# Reading a designed antibody interface on a winged helix-turn-helix protein

The surface at issue is mostly helical. One long helix offers the binder a greasy strip with charged residues along its edge, and a second patch, where another helix runs out into a loop, adds a basic and polar corner. A binder here has to satisfy both characters at once: oily contact in the middle, and polar or charged partners around it.

The target is an ArnR1-like winged helix-turn-helix domain-containing protein from unclassified Nitrososphaerota, and the sequence shown may be only one domain of it. The binder is an antibody Fv, a heavy-chain and a light-chain variable domain. Every structure here, and every verdict on binding, came from computation and not from an experiment.

Target sequence: MQAGKLDIVAAILQSCSSPAGSSKKELRSKTNIGIKQLNELLKMMEAKNLISKSAPDSGRDRITLKITERGIKFLVMYDAVKMKYLTASSST

Starting binder: VH: QVQLQQSGPEDVKPGASVKISCKASGYSISSKDYYWNWVKQSPGKGLEWLAHIDHKLLTDYNPSLKSRATLTVDKSSSTVYLELRSLTSEDSSVYYCARGYVPDGYSALDYWGQGTTVTVSS VL: DIVMTQTPSSLPVSLGDQASISCRSSQSLNFNPSLKFLEWYLQKPGQSPKLLIYKASNRASGVPDRFSGSGSGTDFTLKISRVEAEDLGIYYCFQSLGLPGTFGAGTKLELK

This is the structural model for those sequences.
């Protein structure tokens, strides 16, 4: 019953699913949550292998966060539950 | 260059357990780029994905296993193990390990072991 | 589970023929427009399966260009432009988008 938390996790995963991944700055902008809350979520998500850190070759300006296969599975299940039970059907 | 060597054939009785191994050579099993998978092939039947384990030792299992399976890793020997418990004749199959390569969030089973035949007979 | 339906179950050919194998999924395998979780495997007699195609259309290393994969959403096709003897065996499609991943029932490519 933490619908807001799961929705934030899903938003993070969607942002990290782009080919370039996401920076923490982009994630703060997209989720609009405090930095402390974001850092705790990212720590949990990394521990569960939903995201992984990736550094540019020689660049040190920002660490990118990329979705993992487990993160993709989570997002697919999340979307399926929403489509089946929580939103109108999109099928025709 | 990548080699997956599985343990040899097993002949067992119903109700027993087996533990089959898959040794990876030519790279580290701890790499975040790989998932280690097990796939079953029954005689005259197709393929069934069973389970995988990642570099953080997190596992996902096919529900068809009904909690009878455990994946483990010995990092020092680069070996993944599949333990199957409470065996029945329905478990008589060839079991493959396979590497899933995932550096961009997609995985494909790009290298397969030679297979391990398990025969459960009374 | 995502159901994978392969057709045909058996495909008799002569060497040099074109071959086409269909795989349909019970739900879309597109994670996004560029990432499709559909693979093709070939199992030759007495051998382990071998990856042929990943992401619906990408050939795995060492796979000849006579193999091509196509499709999106729920409908996917593997084509072999000129069948050779080494191509005979059982072809499987596989989806890895859902948990569990699931295989099609297979298509046996065999000589007439």
């Amino acid at each position: 019953m933490q619908a807001g938390k799961l929705d934030i996790v899903a938003a993070i995963l969607q942002s990290c699913s782009s080919p370039a991944g996401s920076s923490k700055k982009e994630l703060r902008s997209k989720t609009n949550i405090g930095i402390k809350q974001l850092n705790e979520l990212l720590k949990m998500m990394e521990a569960k292998n939903l995201i992984s850190k990736s550094a540019p070759d020689s660049g040190r300006d920002r660490i990118t966060l990329k979705i993992t296969e487990r993160g993709i599975k989570f997002l697919v299940m999340y979307d399926a539950v929403k489509m089946k039970y929580l939103t109108a059907s999109s099928s025709t | 260059q990548v080699q997956l060597q599985q343990s040899g054939p097993e002949d067992v009785k119903p109700g027993a357990s087996v533990k089959i191994s898959c040794k990876a050579s030519g790279y580290s099993i701890s790499s975040k780029d790989y998932y280690w998978n097990w796939v079953k092939q029954s005689p005259g039947k197709g393929l069934e994905w069973l389970a995988h384990i990642d570099h953080k030792l997190l596992t996902d299992y096919n529900p068809s296993l009904k909690s009878r399976a455990t994946l483990t890793v010995d990092k020092s020997s680069s070996t993944v193990y599949l333990e199957l418990r409470s065996l029945t004749s329905e478990d008589s199959s060839v079991y493959y390990c396979a590497r899933g390569y995932v550096p961009d969030g997609y995985s494909a089973l790009d290298y397969w072991g030679q297979g391990t035949t398990v025969t459960v007979s009374s | 589970d995502i159901v994978m339906t392969q057709t045909p179950s058996s495909l008799p050919v002569s060497l040099g023929d074109q071959a086409s194998i269909s795989c349909r999924s019970s739900q879309s395998l597109n994670f996004n427009p560029s990432l499709k979780f559909l693979e093709w495997y070939l199992q030759k007699p007495g051998q382990s399966p071998k990856l042929l195609i990943y992401k619906a259309s990408n050939r795995a290393s060492g796979v000849p260009d006579r193999f091509s994969g196509s499709g999106s959403g729920t409908d996917f096709t593997l084509k072999i432009s000129r069948v050779e003897a080494e191509d005979l065996g059982i072809y499987y499609c596989f989806q890895s988008l859902g948990l569990p991943g699931t295989f099609g029932a297979g298509t046996k490519l065999e000589l007439k």

Residues are numbered sequentially along each chain, not by an antibody scheme. On the target, the greasy strip is I72, L75 and V76, with E69, R70 and K73 as its charged neighbors; the second patch centers on K48 and N49. In the starting design, the light chain covered the strip with F31 and F37 from CDR-L1 and L97 from CDR-L3. The heavy chain worked the charged side: Y35 (CDR-H1) lay against E69 and R70, D54 (CDR-H2) hydrogen-bonded to N49, L58 (CDR-H2) rested on K48 and R70, and D60 (CDR-H2) formed a salt bridge with R70.

In each round, mutations were made to the best design so far, called the baseline. A variant predicted to bind better became the next baseline; otherwise the baseline stayed.

## Round 1: heavy-chain A108Y and light-chain G98W

I'd call the pair A108Y and G98W a predicted winner for binding the target, and it became the new baseline. Heavy-chain position 108, in CDR-H3, had no steady contact with the target before or after. Light-chain position 98, in CDR-L3, changed more visibly: G98 had only grazed target K73, while W98 lay against V76 and A80. The heavy-chain S107 hydrogen bond to E69 was lost along the way. A large aromatic ring covering greasy residues probably helped, though the two mutations were not tested apart.

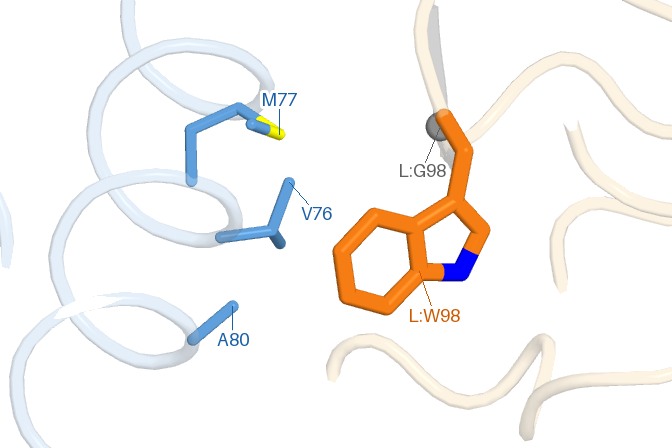
Light-chain G98W near target V76, M77 and A80, with the old side chain in gray, the new one in orange and the target's residues in blue. Here and below, any dashes link polar atoms that lie close in one sampled model; the description keeps to bonds found in a majority of the models.

## Round 2: heavy-chain Y35D and light-chain L35F

Swapped into the baseline, the Y35D and L35F changes were predicted to impair binding to the target, so the baseline stayed. The shared number is a coincidence; the residues sit on different chains. Heavy-chain Y35, in CDR-H1, had rested against target E69. D35 put a negative charge close to that negative glutamate, a likely source of repulsion. Light-chain position 35, in CDR-L1, had no steady target contact with either side chain, but the pairing leaves its share unsettled.

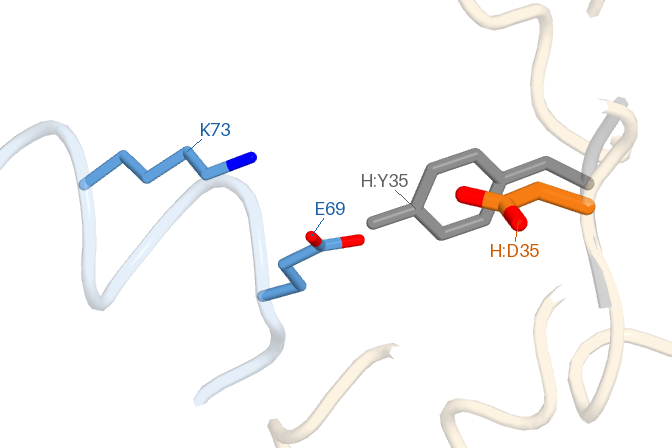
Heavy-chain Y35D near target E69 and K73.

## Round 3: heavy-chain L58G

Against the target, the L58G variant was predicted to perform far worse than the baseline, which was kept. L58 sits in CDR-H2, where its side chain lay over target K48 and R70. Glycine has no side chain to do that, and G58 kept only a fleeting touch on R70. As the sole mutation, it points to the lost leucine side chain as the probable cause. Leucine can suit even a charged neighborhood, because lysine and arginine carry long carbon stretches beneath their charges.

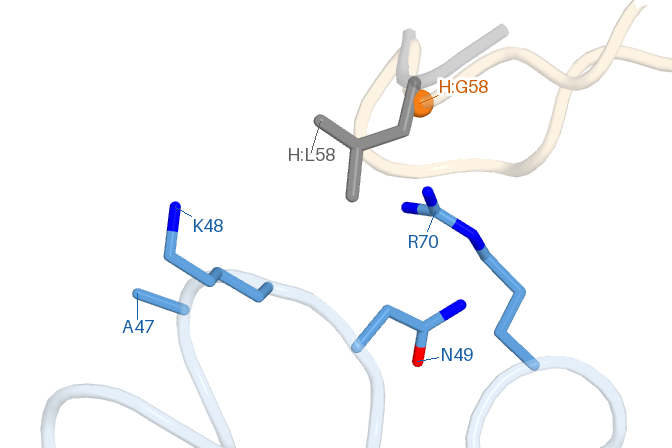
Heavy-chain L58G near target A47, K48, N49 and R70.

## Round 4: light-chain L35G

The predicted affinity of the L35G variant, set against the baseline, came out about even, and the mutation was not carried forward. L35, in CDR-L1, had no steady contact with the target, and neither did G35. Removing a whole side chain therefore cost the modelled interface nothing obvious. The likely reading is that this position lies outside the working contact area, even though its loop also carries F31 and F37.

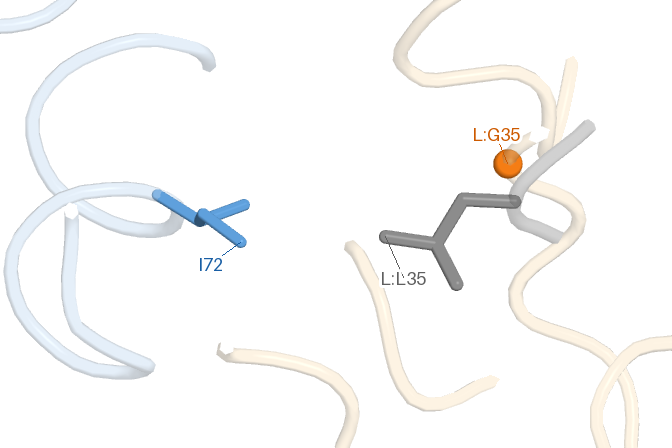
Light-chain L35G near target I72.

## Round 5: heavy-chain L58Y and light-chain F37L

I'd call the pair L58Y and F37L a predicted loser for binding the target, and the baseline was unchanged. In CDR-H2, Y58 covered K48 and R70 as L58 had, and reached N49 too. Elsewhere, heavy-chain D60 lost its salt bridge with R70. In CDR-L1, F37 had lain against I72, but the smaller L37 made no steady contact there. Heavy-chain G105 and S107 both gained hydrogen bonds to E69, which evidently did not compensate. The lost salt bridge and lost greasy contact are both plausible causes, and this round cannot separate them.

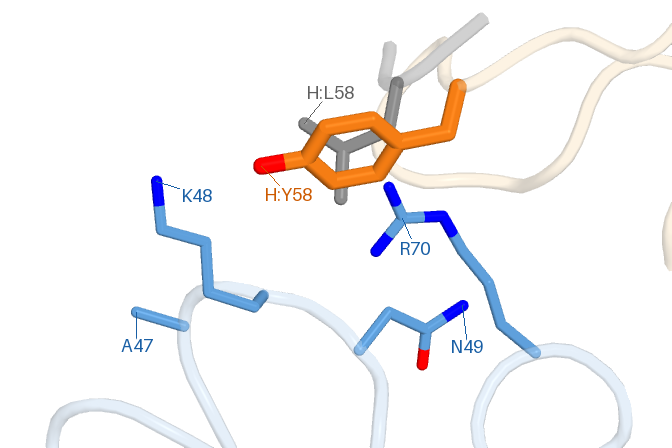
Heavy-chain L58Y near target A47, K48, N49 and R70.

## Round 6: light-chain F31M

Swapped into the baseline, the F31M change was predicted to impair binding to the target, and it was set aside. In the baseline, F31 of CDR-L1 touched S17, I72, L75 and V76, spanning much of the greasy strip. M31 kept only I72, and light-chain W98 lost its contact with A80. Methionine is greasy too, so hydrophobic character alone was apparently not enough; the broad, flat ring of phenylalanine probably covered this surface better.

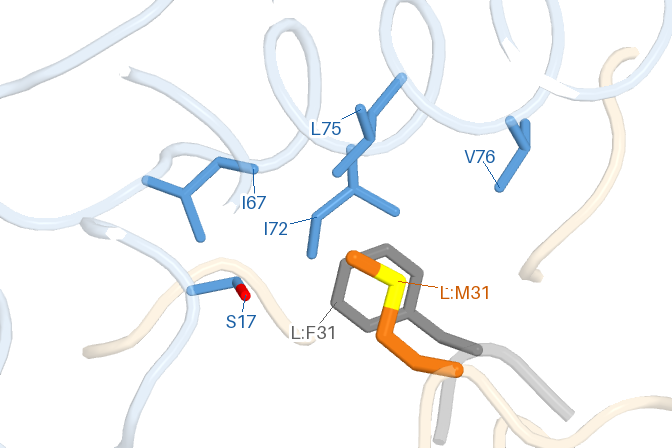
Light-chain F31M near target S17, I67, I72, L75 and V76.

## Round 7: heavy-chain D54G and S107L

Against the target, the variant with D54G and S107L was predicted to perform far worse than the baseline, which stayed in place. D54, in CDR-H2, had hydrogen-bonded to target N49, and S107, in CDR-H3, had rested against E69. The model could not place the variant reliably, so its new contacts cannot be read. Both mutations removed a polar side chain facing a polar or charged target residue, a probable handicap, but the blame cannot be divided here.

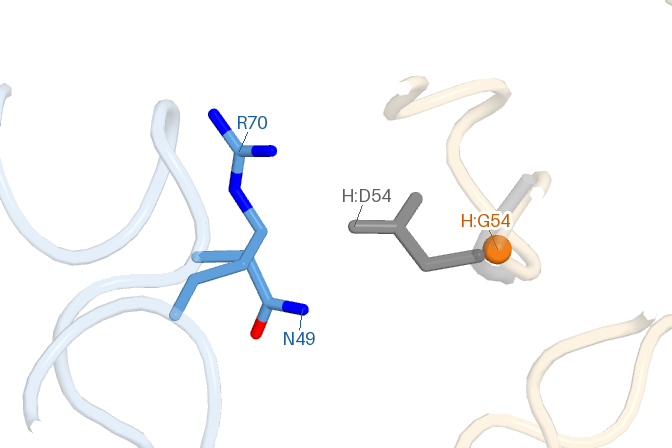
Heavy-chain D54G near target N49 and R70, with the variant laid onto the earlier design's pose.

## Round 8: heavy-chain K56Y and light-chain S96E

The predicted affinity of the K56Y and S96E variant, set against the baseline, came out far behind, and neither mutation was kept. K56, in CDR-H2, had lain against target N49. S96, in CDR-L3, had used its backbone, not its side chain, to hydrogen-bond to K73. No trustworthy placement emerged for the variant, so the structure does not say what replaced those contacts. One might have hoped that a glutamate would pair with K73, but the prediction gives no support for that, and the two mutations remain entangled.

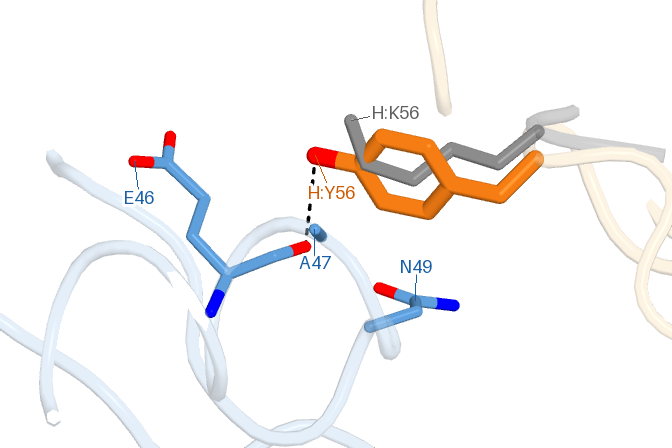
Heavy-chain K56Y near target E46, A47 and N49.

## Round 9: heavy-chain D54G

I'd call D54G a heavy loser for binding the target, as predicted, and the baseline held. Here the CDR-H2 mutation stood alone. D54's hydrogen bond to N49 disappeared and G54 made no steady contact. There was some rearrangement: K56 gained a hydrogen bond to the backbone of E46 and S107 gained one to E69, while Y35 and S107 no longer rested against E69, nor K56 against N49. The missing polar side chain is the likeliest cause. This also shows that D54G was sufficient for a large predicted loss in round 7, leaving the effect of S107L unknown.

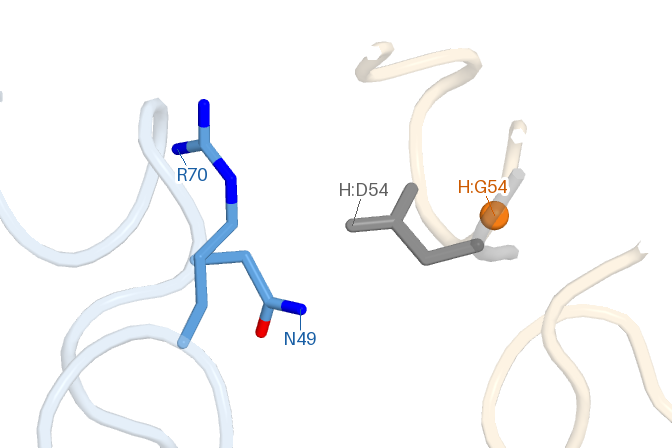
Heavy-chain D54G near target N49 and R70.

## Round 10: heavy-chain D54I, light-chain F37Y and L97P

Swapped into the baseline, the D54I, F37Y and L97P changes were predicted to impair binding to the target severely, and the baseline remained. D54 had hydrogen-bonded to N49, F37 had covered I72, and L97, in CDR-L3, had covered V76. The variant's placement was too uncertain to interpret. Isoleucine cannot replace aspartate's side-chain hydrogen bond, which fits the earlier loss with glycine at position 54. What the two light-chain mutations added remains open.

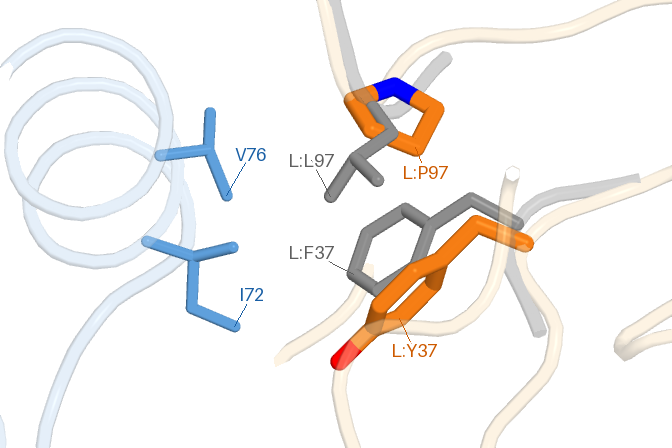
Light-chain L97P and F37Y near target I72 and V76, with the variant laid onto the earlier design's pose.

## Round 11: heavy-chain K32T and light-chain F37Y

Against the target, the variant with K32T and F37Y was predicted to perform far worse than the baseline, so nothing was carried forward. In CDR-H1, the K32 side chain had hydrogen-bonded to the backbone of target K53; the shorter T32 made no steady contact. In CDR-L1, Y37 still lay against I72, just as F37 had. The lost lysine contact is the visible change and may have contributed, but the contacts do not fully explain so large a drop, and tyrosine's added polar group cannot be cleared of blame.

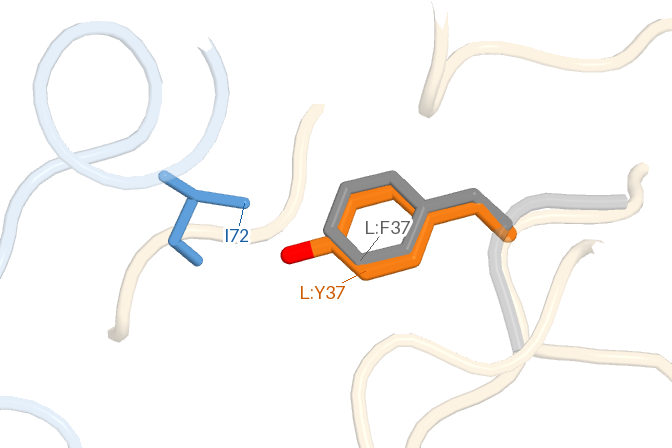
Light-chain F37Y near target I72.

## Round 12: heavy-chain L58N and light-chain L97G

The predicted affinity of the L58N and L97G variant, set against the baseline, came out far behind, and the baseline stood. L58 had covered K48 and R70 from CDR-H2, and L97 had covered V76 from CDR-L3. The variant had no dependable modelled position. Both mutations cut away greasy surface, one by adding polarity and the other by deleting the side chain, which probably weakened the interface. How much each contributed is unknown.

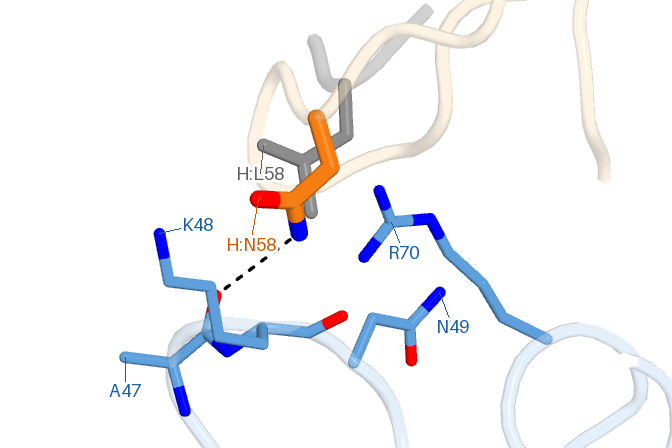
Heavy-chain L58N near target A47, K48, N49 and R70.

## Round 13: heavy-chain I29V, light-chain S96H and L99F

I'd call the trio I29V, S96H and L99F a predicted winner for binding the target, and it became the new baseline. Position 29, in CDR-H1, made no steady target contact before or after. In CDR-L3, S96 had offered a backbone hydrogen bond to K73, whereas H96 hydrogen-bonded to E69. F99 made no steady contact, where L99 had merely brushed K73. Around them, S107 gained hydrogen bonds to E69, one through its backbone, and F37 now touched E69 as well. In exchange, Y35 and S107 stopped resting against E69, and L58 left R70. More polar partners for the charged E69 may explain the gain, but no single mutation can claim it.

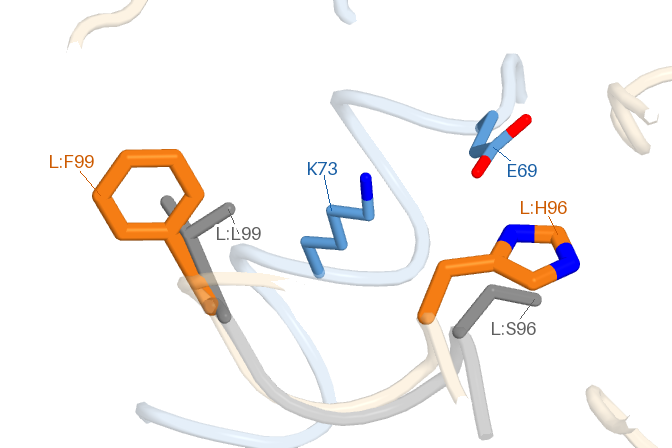
Light-chain S96H and L99F near target E69 and K73.

## Round 14: heavy-chain Y35T and light-chain F37N

Swapped into the baseline, the Y35T and F37N changes were predicted to impair binding to the target badly, and they were dropped. By this stage Y35 hydrogen-bonded to N49, and F37 lay against E69 and I72. Neither T35 nor N37 made a steady contact. L58 regained R70 and F99 gained K73, without rescuing the prediction. Two large aromatic side chains had given way to small polar ones, and the lost contact area is a likely reason, shared between them in unknown proportion.

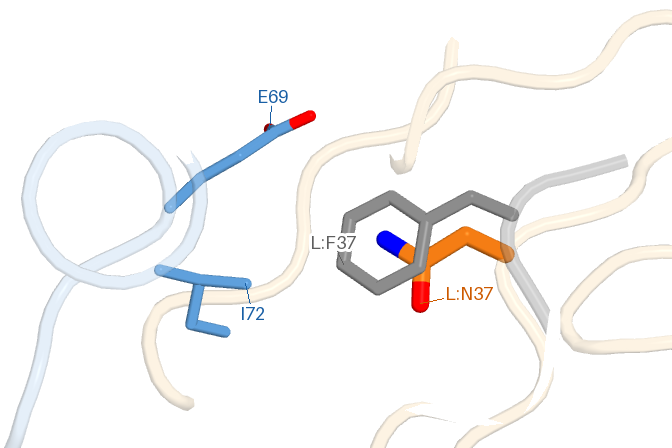
Light-chain F37N near target E69 and I72.

## Round 15: heavy-chain Y106N and light-chain F31I

Against the target, the variant with Y106N and F31I was predicted to perform far worse than the baseline, which was retained. Y106, in CDR-H3, had made only slight contact with E69, and N106 made none that lasted. F31 had spanned S17, I72, L75 and V76, while I31 held only V76. K32 gained a hydrogen bond to the backbone of K53, and H96 gained a backbone one to K73. The shrunken greasy contact at position 31 probably mattered, in line with the methionine result, though Y106N may also have contributed.

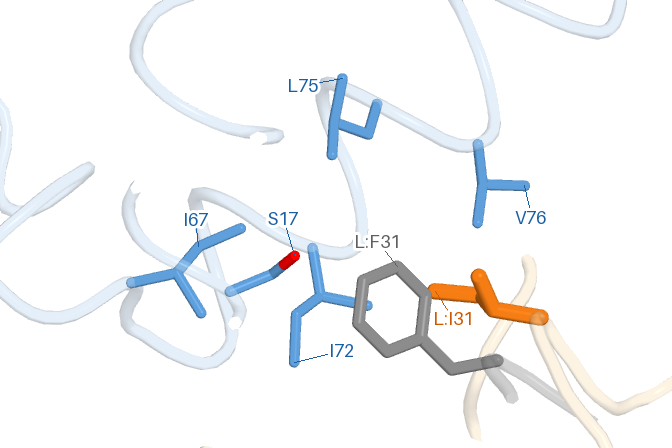
Light-chain F31I near target S17, I67, I72, L75 and V76.

## Round 16: heavy-chain G105N

The predicted affinity of the G105N variant, set against the baseline, came out ahead, and the mutation was carried forward. G105, in CDR-H3, had passed close to I67, T68, E69 and I72 without settling on any of them. N105 lay firmly against T68 and I72. The light-chain H96 hydrogen bond to E69 was lost, yet the prediction still improved. A modest side chain where there had been none probably filled out the contact.

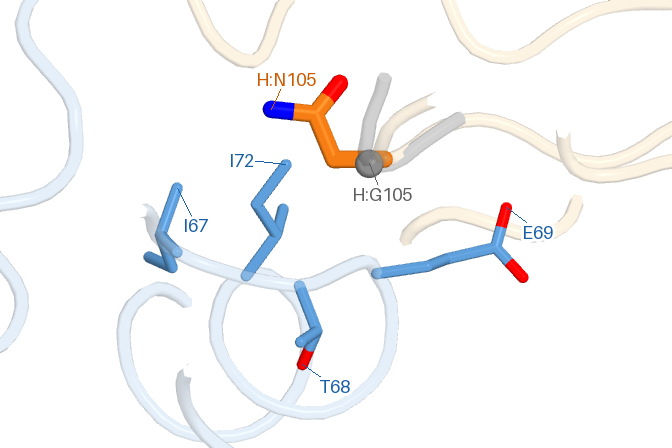
Heavy-chain G105N near target I67, T68, E69 and I72.

## Round 17: heavy-chain N105W

I'd call N105W a predicted loser for binding the target, so N105 stayed in the baseline. W105 touched more of the target than N105 had, adding S17 and I67 to T68 and I72, and H96 recovered its hydrogen bond to E69. On contacts alone, this should have looked like an improvement. The listed contacts do not explain the result; tryptophan's bulk may have carried a cost they do not show.

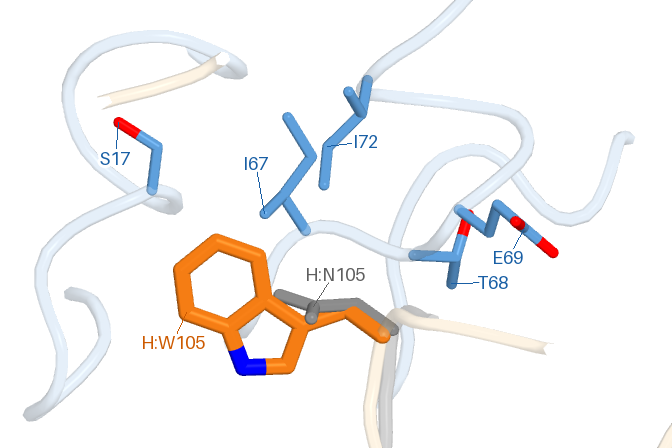
Heavy-chain N105W near target S17, I67, T68, E69 and I72.

## The final design

The best design overall was the one from round 16, predicted to bind far better than the starting binder. It carried heavy-chain I29V, G105N and A108Y, and light-chain S96H, G98W and L99F.

Final binder: VH: QVQLQQSGPEDVKPGASVKISCKASGYSVSSKDYYWNWVKQSPGKGLEWLAHIDHKLLTDYNPSLKSRATLTVDKSSSTVYLELRSLTSEDSSVYYCARGYVPDNYSYLDYWGQGTTVTVSS VL: DIVMTQTPSSLPVSLGDQASISCRSSQSLNFNPSLKFLEWYLQKPGQSPKLLIYKASNRASGVPDRFSGSGSGTDFTLKISRVEAEDLGIYYCFQHLWFPGTFGAGTKLELK

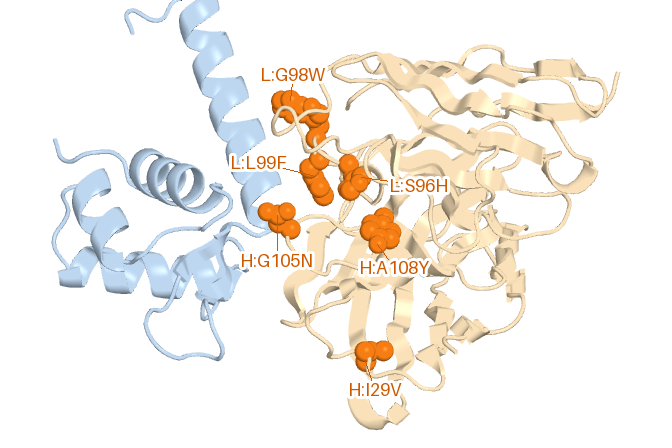
The whole final complex, with the target in pale blue, the binder in pale orange and the side chains that differ from the start as orange spheres.

## What this target wants from a binder

On the greasy strip of I72, L75 and V76, the predictions favor broad hydrophobic side chains from the light chain. F31 is the best-supported case: methionine alone was worse, and isoleucine, tested with another mutation, was far worse. F37 also looks worth keeping, since leucine, tyrosine and asparagine all appeared in losing variants, though never alone. L97 fits the same picture, with the same caution. W98 extended the cover toward A80 in a winning pair.

At the K48 and N49 patch, the predictions favor D54 and L58 on the heavy chain. Glycine alone at either position was far worse. Position 54 seems to need a polar side chain that can hydrogen-bond to N49, and position 58 a greasy one; tyrosine and asparagine at 58 also lost, but in company. Y35 is best left aromatic, and an acid there risks repulsion from E69. K56 and D60 are sensible to keep, although K56 was changed only alongside another residue and D60 was never tested.

Near T68 and I72, heavy-chain position 105 favored a mid-sized asparagine over both glycine and tryptophan. H96 belonged to a winning trio, but its hydrogen bond to E69 came and went without tracking the outcome, so its value is uncertain. Light-chain position 35 appears tolerant.

The predictions advise against trimming the anchoring side chains, putting negative charge beside E69, or assuming that more contact means better binding. Round 17 is the reminder of that last point.